# Designing a minibinder for a glycosyl hydrolase family 2 sugar-binding domain

The target is the glycosyl hydrolases family 2 sugar binding domain-containing protein from a Chloroflexota bacterium.

Target sequence: MKPIELNDQWRFMRQDVPGSADYSQVSVHDHLWPTLSILKGEALKELVSDEGCVWLRQTFDMPANDECSTWWLEFAEPLQGKAWVNGKPLGGDNKQRFNVTAEVSMGSNLVVLCLDCPLYPDDDHTWRKASCVPYPCE

Starting binder: SRLRFSSPLRLLQYFLNYYHDVVTAGGEDIEEAIEFLGEAIDEYADDADMPEVVATLERMLQELREQ

Computed backbone of the complex, before any changes:
Amino acid sequence: MKPIELNDQWRFMRQDVPGSADYSQVSVHDHLWPTLSILKGEALKELVSDEGCVWLRQTFDMPANDECSTWWLEFAEPLQGKAWVNGKPLGGDNKQRFNVTAEVSMGSNLVVLCLDCPLYPDDDHTWRKASCVPYPCE
Amino acid sequence: SRLRFSSPLRLLQYFLNYYHDVVTAGGEDIEEAIEFLGEAIDEYADDADMPEVVATLERMLQELREQ
């Protein structure tokens, strides 16, 4: 099975006051949110450079799995915030990789991030780079 | 009643947050939201820098009317 890249399909919304709303739930209607693919350069920098937080939401499709695998949500950098998969909060001591095997299922899966701002975007926007990666069971 | 923001994108973020507050609050505020969004569309309709904002506002208005 191949890693599932999550880099370009994030739906994005800025929240100036952290905690003023909770957009982690599956039921949130995010279809009007702009995607990061249309937020470029200076506009994106403007939205993430002031204090506040940003919400990122993306669905991905998991194939039928005939093999025993564990699934890990892995970020290019330690997460500066919180994450959910299918409405379930992710925890643990490691903010760069999360075992999501229990949270994901065949078909459509939702990943949500709430990231603390300011973020310091580089040319590659590594602060939002993520993959869902399968590993063989023991 | 014109909102003052540094960019069209900041204005869009304001309206997205407003829209979500309305839809999570239940039905009582929907008529006021429809009037407010309609006024915003009228205010920005002729602004060449705001086509994405206006398009999103029109979509929000359509969805509220379908409630």
């Amino acid at each position: 099975m191949k890693p599932i890249e999550l880099n370009d399909q994030w739906r994005f919304m800025r929240q100036d006051v952290p905690g003023s709303a909770d957009y982690s739930q599956v039921s949130v209607h995010d279809h009007l949110w702009p995607t990061l693919s249309i937020l470029k350069g200076e506009a994106l920098k403007e939205l993430v450079s002031d204090e506040g937080c940003v919400w990122l939401r993306q669905t991905f499709d998991m194939p039928a799995n005939d093999e025993c695998s564990t699934w890990w949500l892995e970020f290019a950098e330690p997460l500066q915030g919180k994450a959910w998969v299918n409405g379930k909060p992710l925890g643990g001591d490691n903010k760069q990789r999360f075992n999501v095997t229990a949270e994901v299922s065949m078909g459509s899966n939702l990943v949500v991030l709430c990231l603390d701002c300011p973020l310091y975007p580089d040319d590659d926007h590594t602060w939002r780079k993520a993959s869902c990666v399968p590993y063989p069971c023991e | 009643s014109r909102l003052r923001f540094s960019s069209p994108l900041r204005l869009l973020q304001y309206f997205l947050n407003y829209y979500h507050d309305v839809v999570t609050a239940g039905g009582e505020d929907i008529e006021e939201a429809i009037e407010f969004l309609g006024e915003a569309i009228d205010e920005y309709a002729d602004d060449a820098d705001m086509p994405e904002v206006v398009a999103t506002l029109e979509r929000m208005l359509q969805e509220l009317r379908e409630q």

All structures and effects described here are computed rather than measured, and real binding may differ.

## Helices 2 and 3 of the binder

The first candidate carries Glu63Tyr, which is predicted to leave the interaction with the target essentially unchanged. In binder helix 3, Glu63 lies against the target's His31 and hydrogen-bonds to it. Tyrosine gives up these contacts and rests against the target's His29 instead, apparently an even trade. The starting binder remains the parent sequence, the best design so far and the basis for the next candidate.

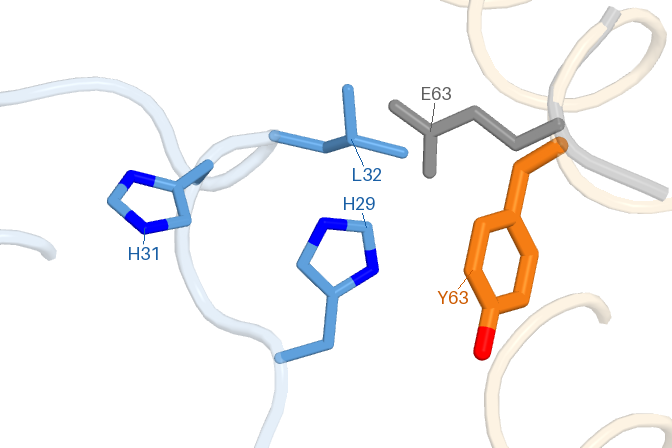
Glu63Tyr near target His29, His31 and Leu32, with the old side chain in gray, the new one in orange and target residues in blue. The close-ups each come from a single predicted structure, whose polar contacts are dashed; the text counts only contacts that most of the models share.

If Tyr44Arg is made, binding is predicted to be better. Neither tyrosine nor arginine at this helix 2 position makes a persistent contact with the target, so the contacts do not explain the gain. An indirect effect on the binder's fold or charge is possible. Arg44 joins the parent sequence.

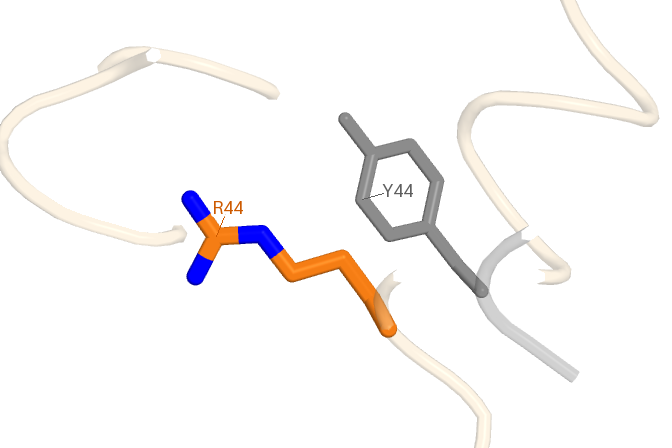
Tyr44Arg, with no target residue close enough to be drawn.

The Arg59Glu candidate, built from this new parent, is the weaker binder in the model. Arg59, in helix 3, lies against the target's Leu32, which the shorter glutamate only grazes. Hydrogen bonds from binder Arg10 to the target's Glu46 backbone and from binder His20 to the target's Trp33 also disappear, suggesting that the disturbance spreads. Arg59 stays.

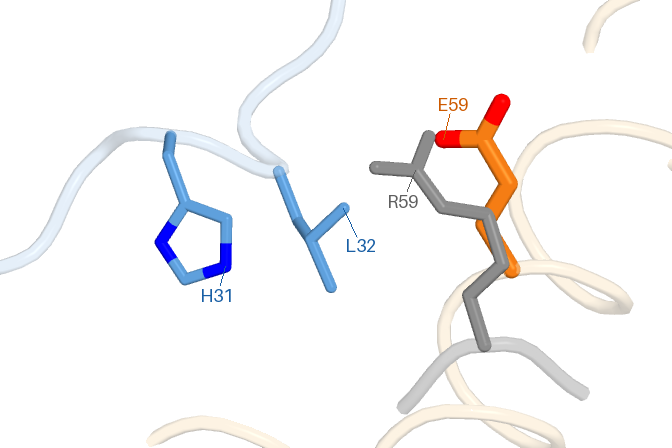
Arg59Glu beside target His31 and Leu32.

## Around the target's Met13 and Leu32

If Leu16Phe is introduced, binding is expected to weaken greatly. Leu16, in binder helix 1, nestles among the target's Met13, Leu32 and Trp33. With phenylalanine, the model finds no reliable placement for the binder. The rigid ring is hydrophobic, but probably has the wrong size and shape for this space, and leucine is retained.

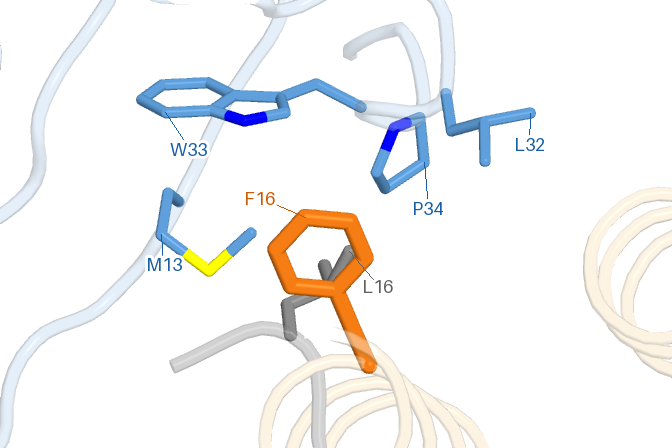
Leu16Phe amid target Met13, Leu32, Trp33 and Pro34.

Tyr19Trp is predicted to strengthen the interaction. Tyr19, in helix 1, touches the target's Leu32, while tryptophan keeps that contact and also reaches the neighboring His31. Its broader ring system plausibly covers more of this target loop. Trp19 is carried forward alongside Arg44.

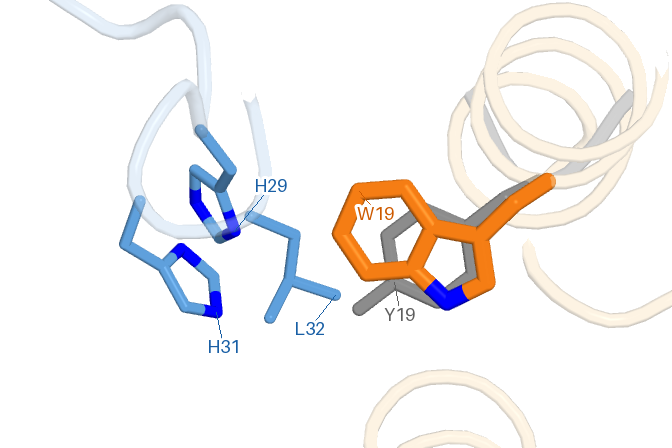
Tyr19Trp next to target His29, His31 and Leu32.

With Gln13Leu, predicted binding is comparable to that of the parent sequence. Gln13, in helix 1, contacts the target's Phe12, Arg14 and Leu47 and hydrogen-bonds to the Arg14 backbone. Leucine cannot form that bond, but it meets Phe12, Met13, Pro34 and Leu47 on the target. New nonpolar contact seems to offset the lost polar one, and the parent keeps glutamine.

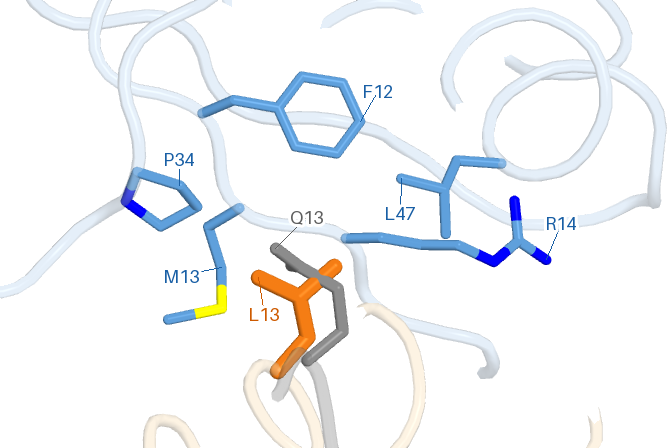
Gln13Leu among target Phe12, Met13, Arg14, Pro34 and Leu47.

The Leu12Ile candidate is computed to bind more weakly than its parent. Leu12, in helix 1, rests on the target's Pro34. Isoleucine has the same atoms but branches closer to the backbone, and it makes no lasting target contact. The hydrogen bond from binder Ser6 to target Glu46 is also lost. Shape appears to matter here, and Leu12 is kept.

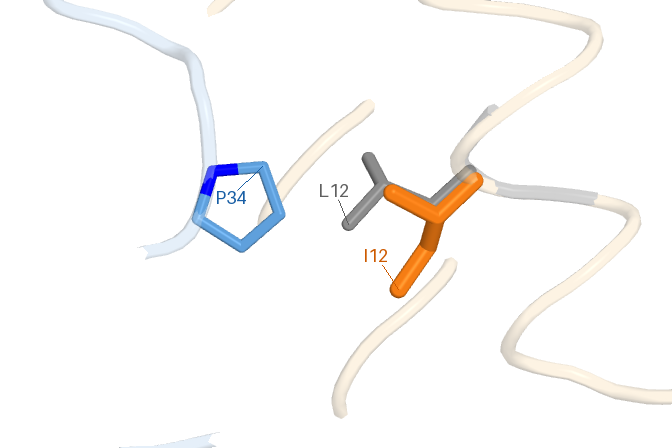
Leu12Ile beside target Pro34.

If Arg59Gln is introduced, binding is expected to weaken sharply. Glutamine still touches the target's Leu32, but binder Ser6 and Arg10 lose their hydrogen bonds to target Glu46, and new contacts elsewhere evidently do not compensate. Both replacements remove arginine's length and positive charge, either of which may matter. The contacts do not explain why neutral glutamine fares worse than glutamate. The parent is unchanged.

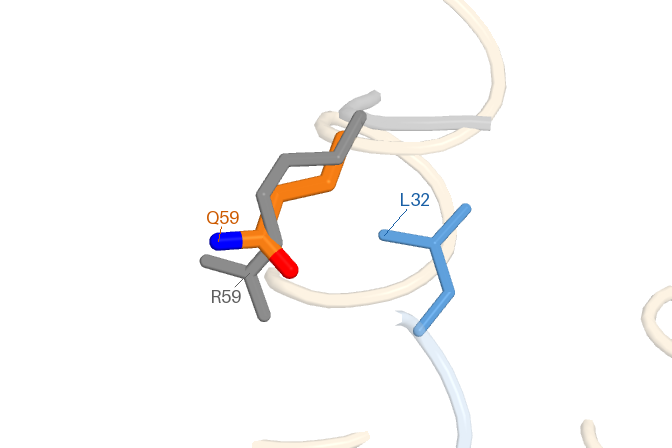
Arg59Gln beside target Leu32.

Leu16Met greatly weakens the predicted interaction. Methionine touches the same target residues as leucine: Met13, Leu32 and Trp33. Nearby, however, binder Gln13 loses the target's Phe12 and Leu47, and binder His20 loses Met13, although some polar contacts form. As with phenylalanine, a differently shaped side chain may seat the helix less well. Leu16 stays.

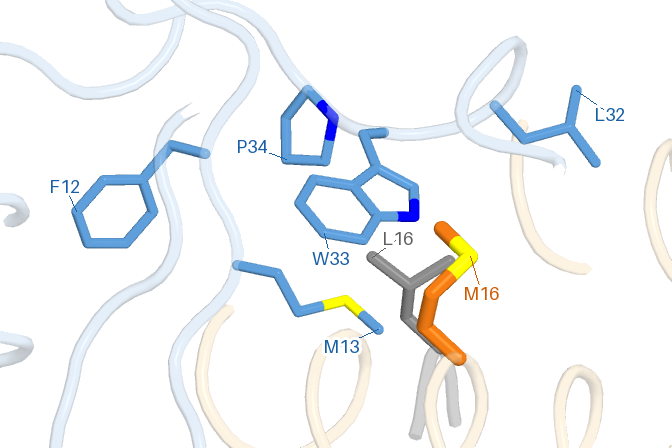
Leu16Met amid target Phe12, Met13, Leu32, Trp33 and Pro34.

## The start of helix 1 and the loop before it

If Arg10Gly is made, binding is predicted to be much poorer. Arg10, in helix 1, forms salt bridges with the target's Glu46 and Asp50, hydrogen-bonds to the Glu46 backbone and lies against Leu47. These interactions appear to outweigh its closeness to the target's positively charged Arg14. Glycine makes none of them, and its flexibility may also loosen the helix. The parent retains Arg10.

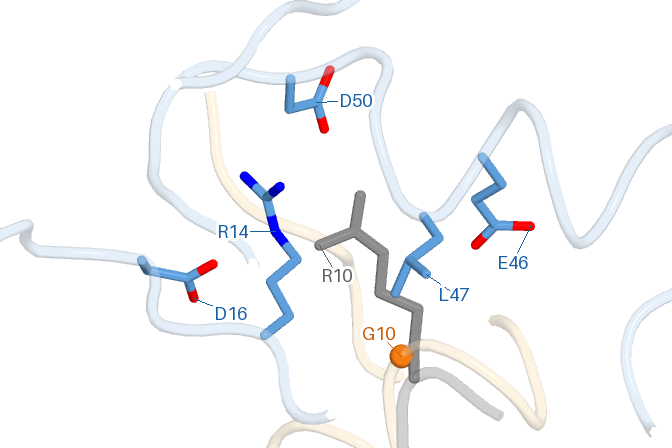
Arg10Gly near target Arg14, Asp16, Glu46, Leu47 and Asp50.

The Leu12Phe candidate is by far the weaker binder when modelled against its parent. Phenylalanine preserves the contact with the target's Pro34, but binder Ser6 and Arg10 lose their hydrogen bonds to target Glu46, and Arg10 leaves target Leu47. The ring may displace this end of the helix. Together with the isoleucine result, this points to a need for leucine's particular shape, and the mutation is dropped.

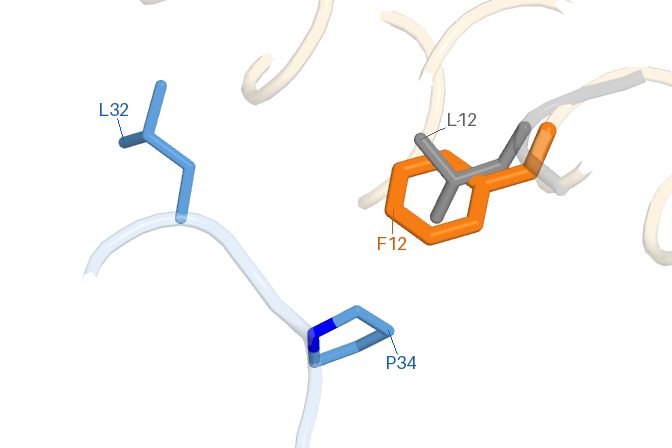
Leu12Phe beside target Leu32 and Pro34.

If Ser6Asp is introduced, binding is expected to weaken. Ser6, in the loop before helix 1, hydrogen-bonds to the target's Glu46, whereas aspartate holds no contact with the target. A serine hydroxyl can donate a hydrogen bond to a carboxylate, while a second carboxylate would tend to repel it. Serine stays.

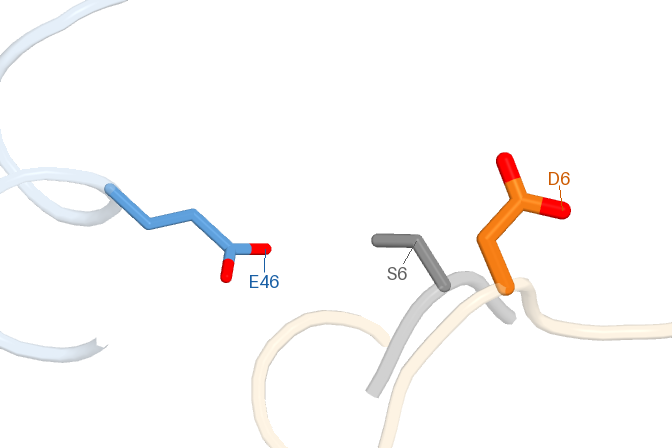
Ser6Asp near target Glu46.

## Along the face of helix 1

Asn17His is predicted to weaken the interaction. Asn17 hydrogen-bonds to the backbone of the target's Arg14, on a strand. Histidine keeps that bond and adds contact with target Met13, but binder Gln13 loses its contacts with target Phe12 and Leu47. The bond alone is apparently not enough, and the larger ring may shift the neighboring turn of the helix. Asn17 is retained.

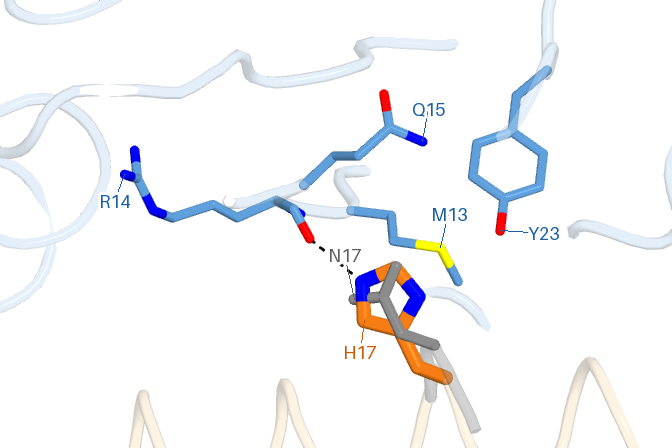
Asn17His near target Met13, Arg14, Gln15 and Tyr23.

With Leu16Lys, computed binding is far poorer. Where leucine fits against the target's Met13, Leu32 and Trp33, lysine yields no dependable model of the complex. Burying a charge among these nonpolar side chains is probably costly, on top of the change in shape. The parent keeps Leu16.

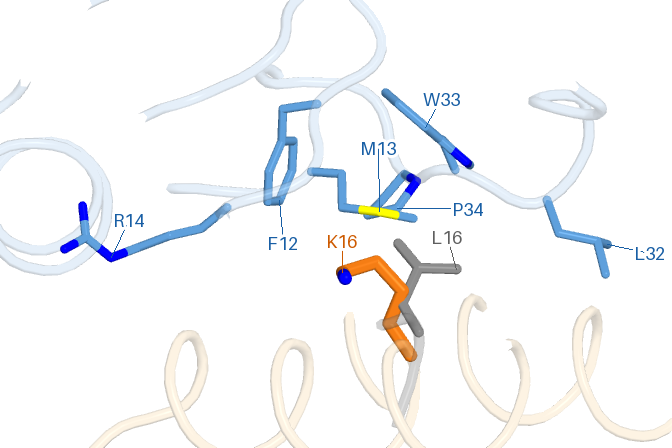
Leu16Lys amid target Phe12, Met13, Arg14, Leu32, Trp33 and Pro34.

The Trp19Ile candidate is predicted to bind much more weakly than its parent. Tryptophan spans the target's His31 and Leu32, but with isoleucine the model cannot settle on how the binder sits. The order of tryptophan, then tyrosine, then isoleucine suggests that this loop favors a broad aromatic surface. Trp19 stays.

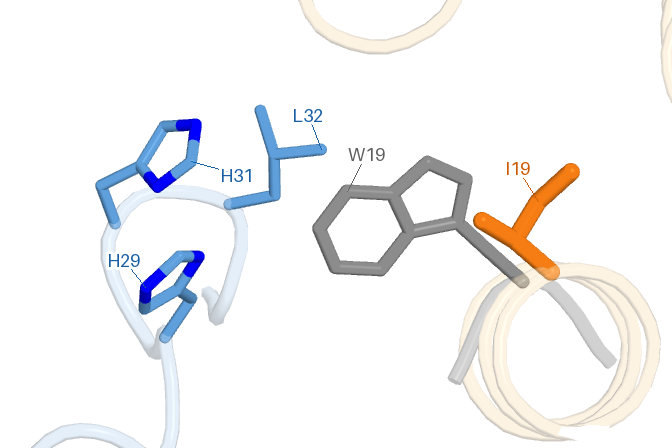
Trp19Ile next to target His29, His31 and Leu32.

If Asn17Ile is introduced, binding is expected to decline. Isoleucine cannot replace asparagine's hydrogen bond to the target's Arg14 backbone, and it only brushes Met13 and Arg14. Binder Ser6 and Arg10 also lose their hydrogen bonds to target Glu46. Taken with the histidine result, this suggests that position 17 suits a side chain that is both small and polar. The parent is unchanged.

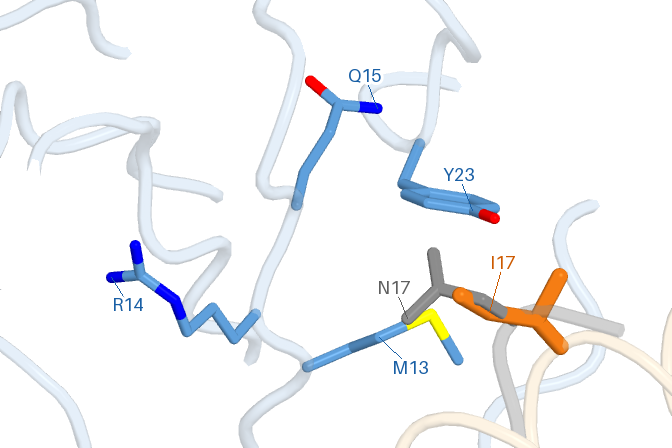
Asn17Ile near target Met13, Arg14, Gln15 and Tyr23.

Leu9Met strengthens the predicted interaction. Near the start of helix 1, both leucine and methionine lie against the target's Leu39 and Ala43. The partners are the same, so the contacts alone do not account for the gain, though flexible, unbranched methionine may follow this surface more closely. Met9 enters the parent sequence.

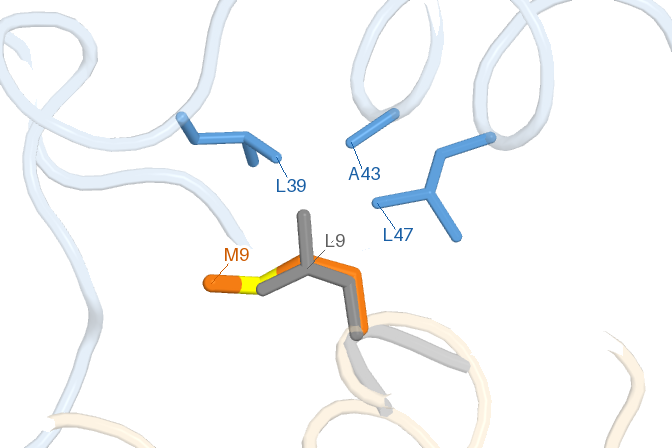
Leu9Met near target Leu39, Ala43 and Leu47.

If Leu16Val is made in this parent, binding is predicted to be far poorer. Valine still touches the target's Met13 and Trp33 but loses Leu32, probably because it is too short. Smaller, larger, unbranched and charged replacements all fall well below leucine, which implies a closely fitted site. Leu16 is kept.

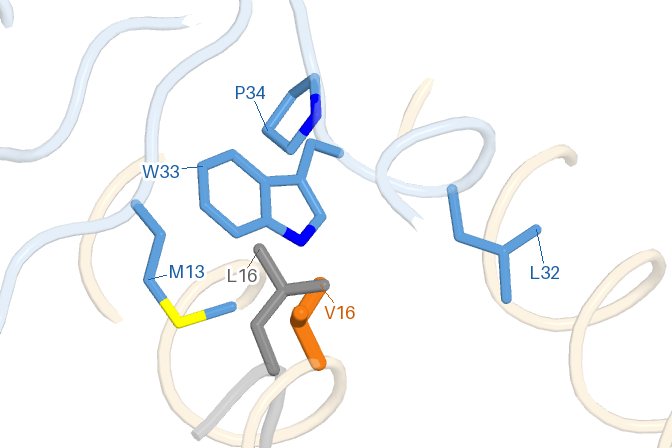
Leu16Val amid target Met13, Leu32, Trp33 and Pro34.

## The assembled interface

The best design overall carries Tyr44Arg, Tyr19Trp and Leu9Met. It is predicted to bind far better than the starting binder, and its interface is modelled with confidence.

Final binder: SRLRFSSPMRLLQYFLNYWHDVVTAGGEDIEEAIEFLGEAIDERADDADMPEVVATLERMLQELREQ

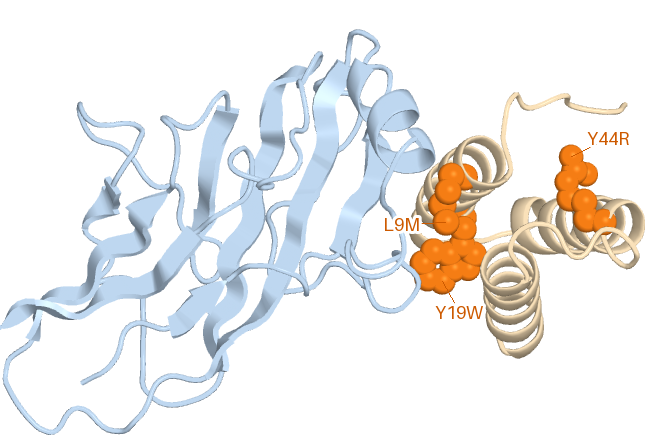
The whole final complex, with the target in pale blue, the binder in pale orange and the side chains that differ from the start as orange spheres.

## What the target wants from a binder

The predictions favor an interface carried by binder helix 1, with closely fitted nonpolar side chains at its center. They call for leucine at position 16, against target Met13, Leu32 and Trp33, and leucine at position 12, against target Pro34. A large aromatic residue is preferred at position 19, where tryptophan covers target His31 and Leu32. Methionine is favored over leucine at position 9, against target Leu39 and Ala43.

Around this center, the predictions favor specific polar partners. Binder Arg10 complements the target's acidic Asp16, Glu46 and Asp50, binder Ser6 hydrogen-bonds to Glu46, and the compact binder Asn17 bonds to the target's Arg14 backbone. Arginine is also preferred at binder position 59, beside target Leu32, and at position 44, for reasons the contacts do not reveal. Positions 13 and 63 are more tolerant, accepting leucine and tyrosine respectively.

The predictions argue against altering the shape of Leu12 or Leu16, placing a charge at position 16, shrinking position 19, enlarging position 17, removing Arg10 or Arg59, or setting an acidic side chain opposite target Glu46. Several candidates keep their local contacts yet lose others farther away, so each mutation is best judged across the whole interface.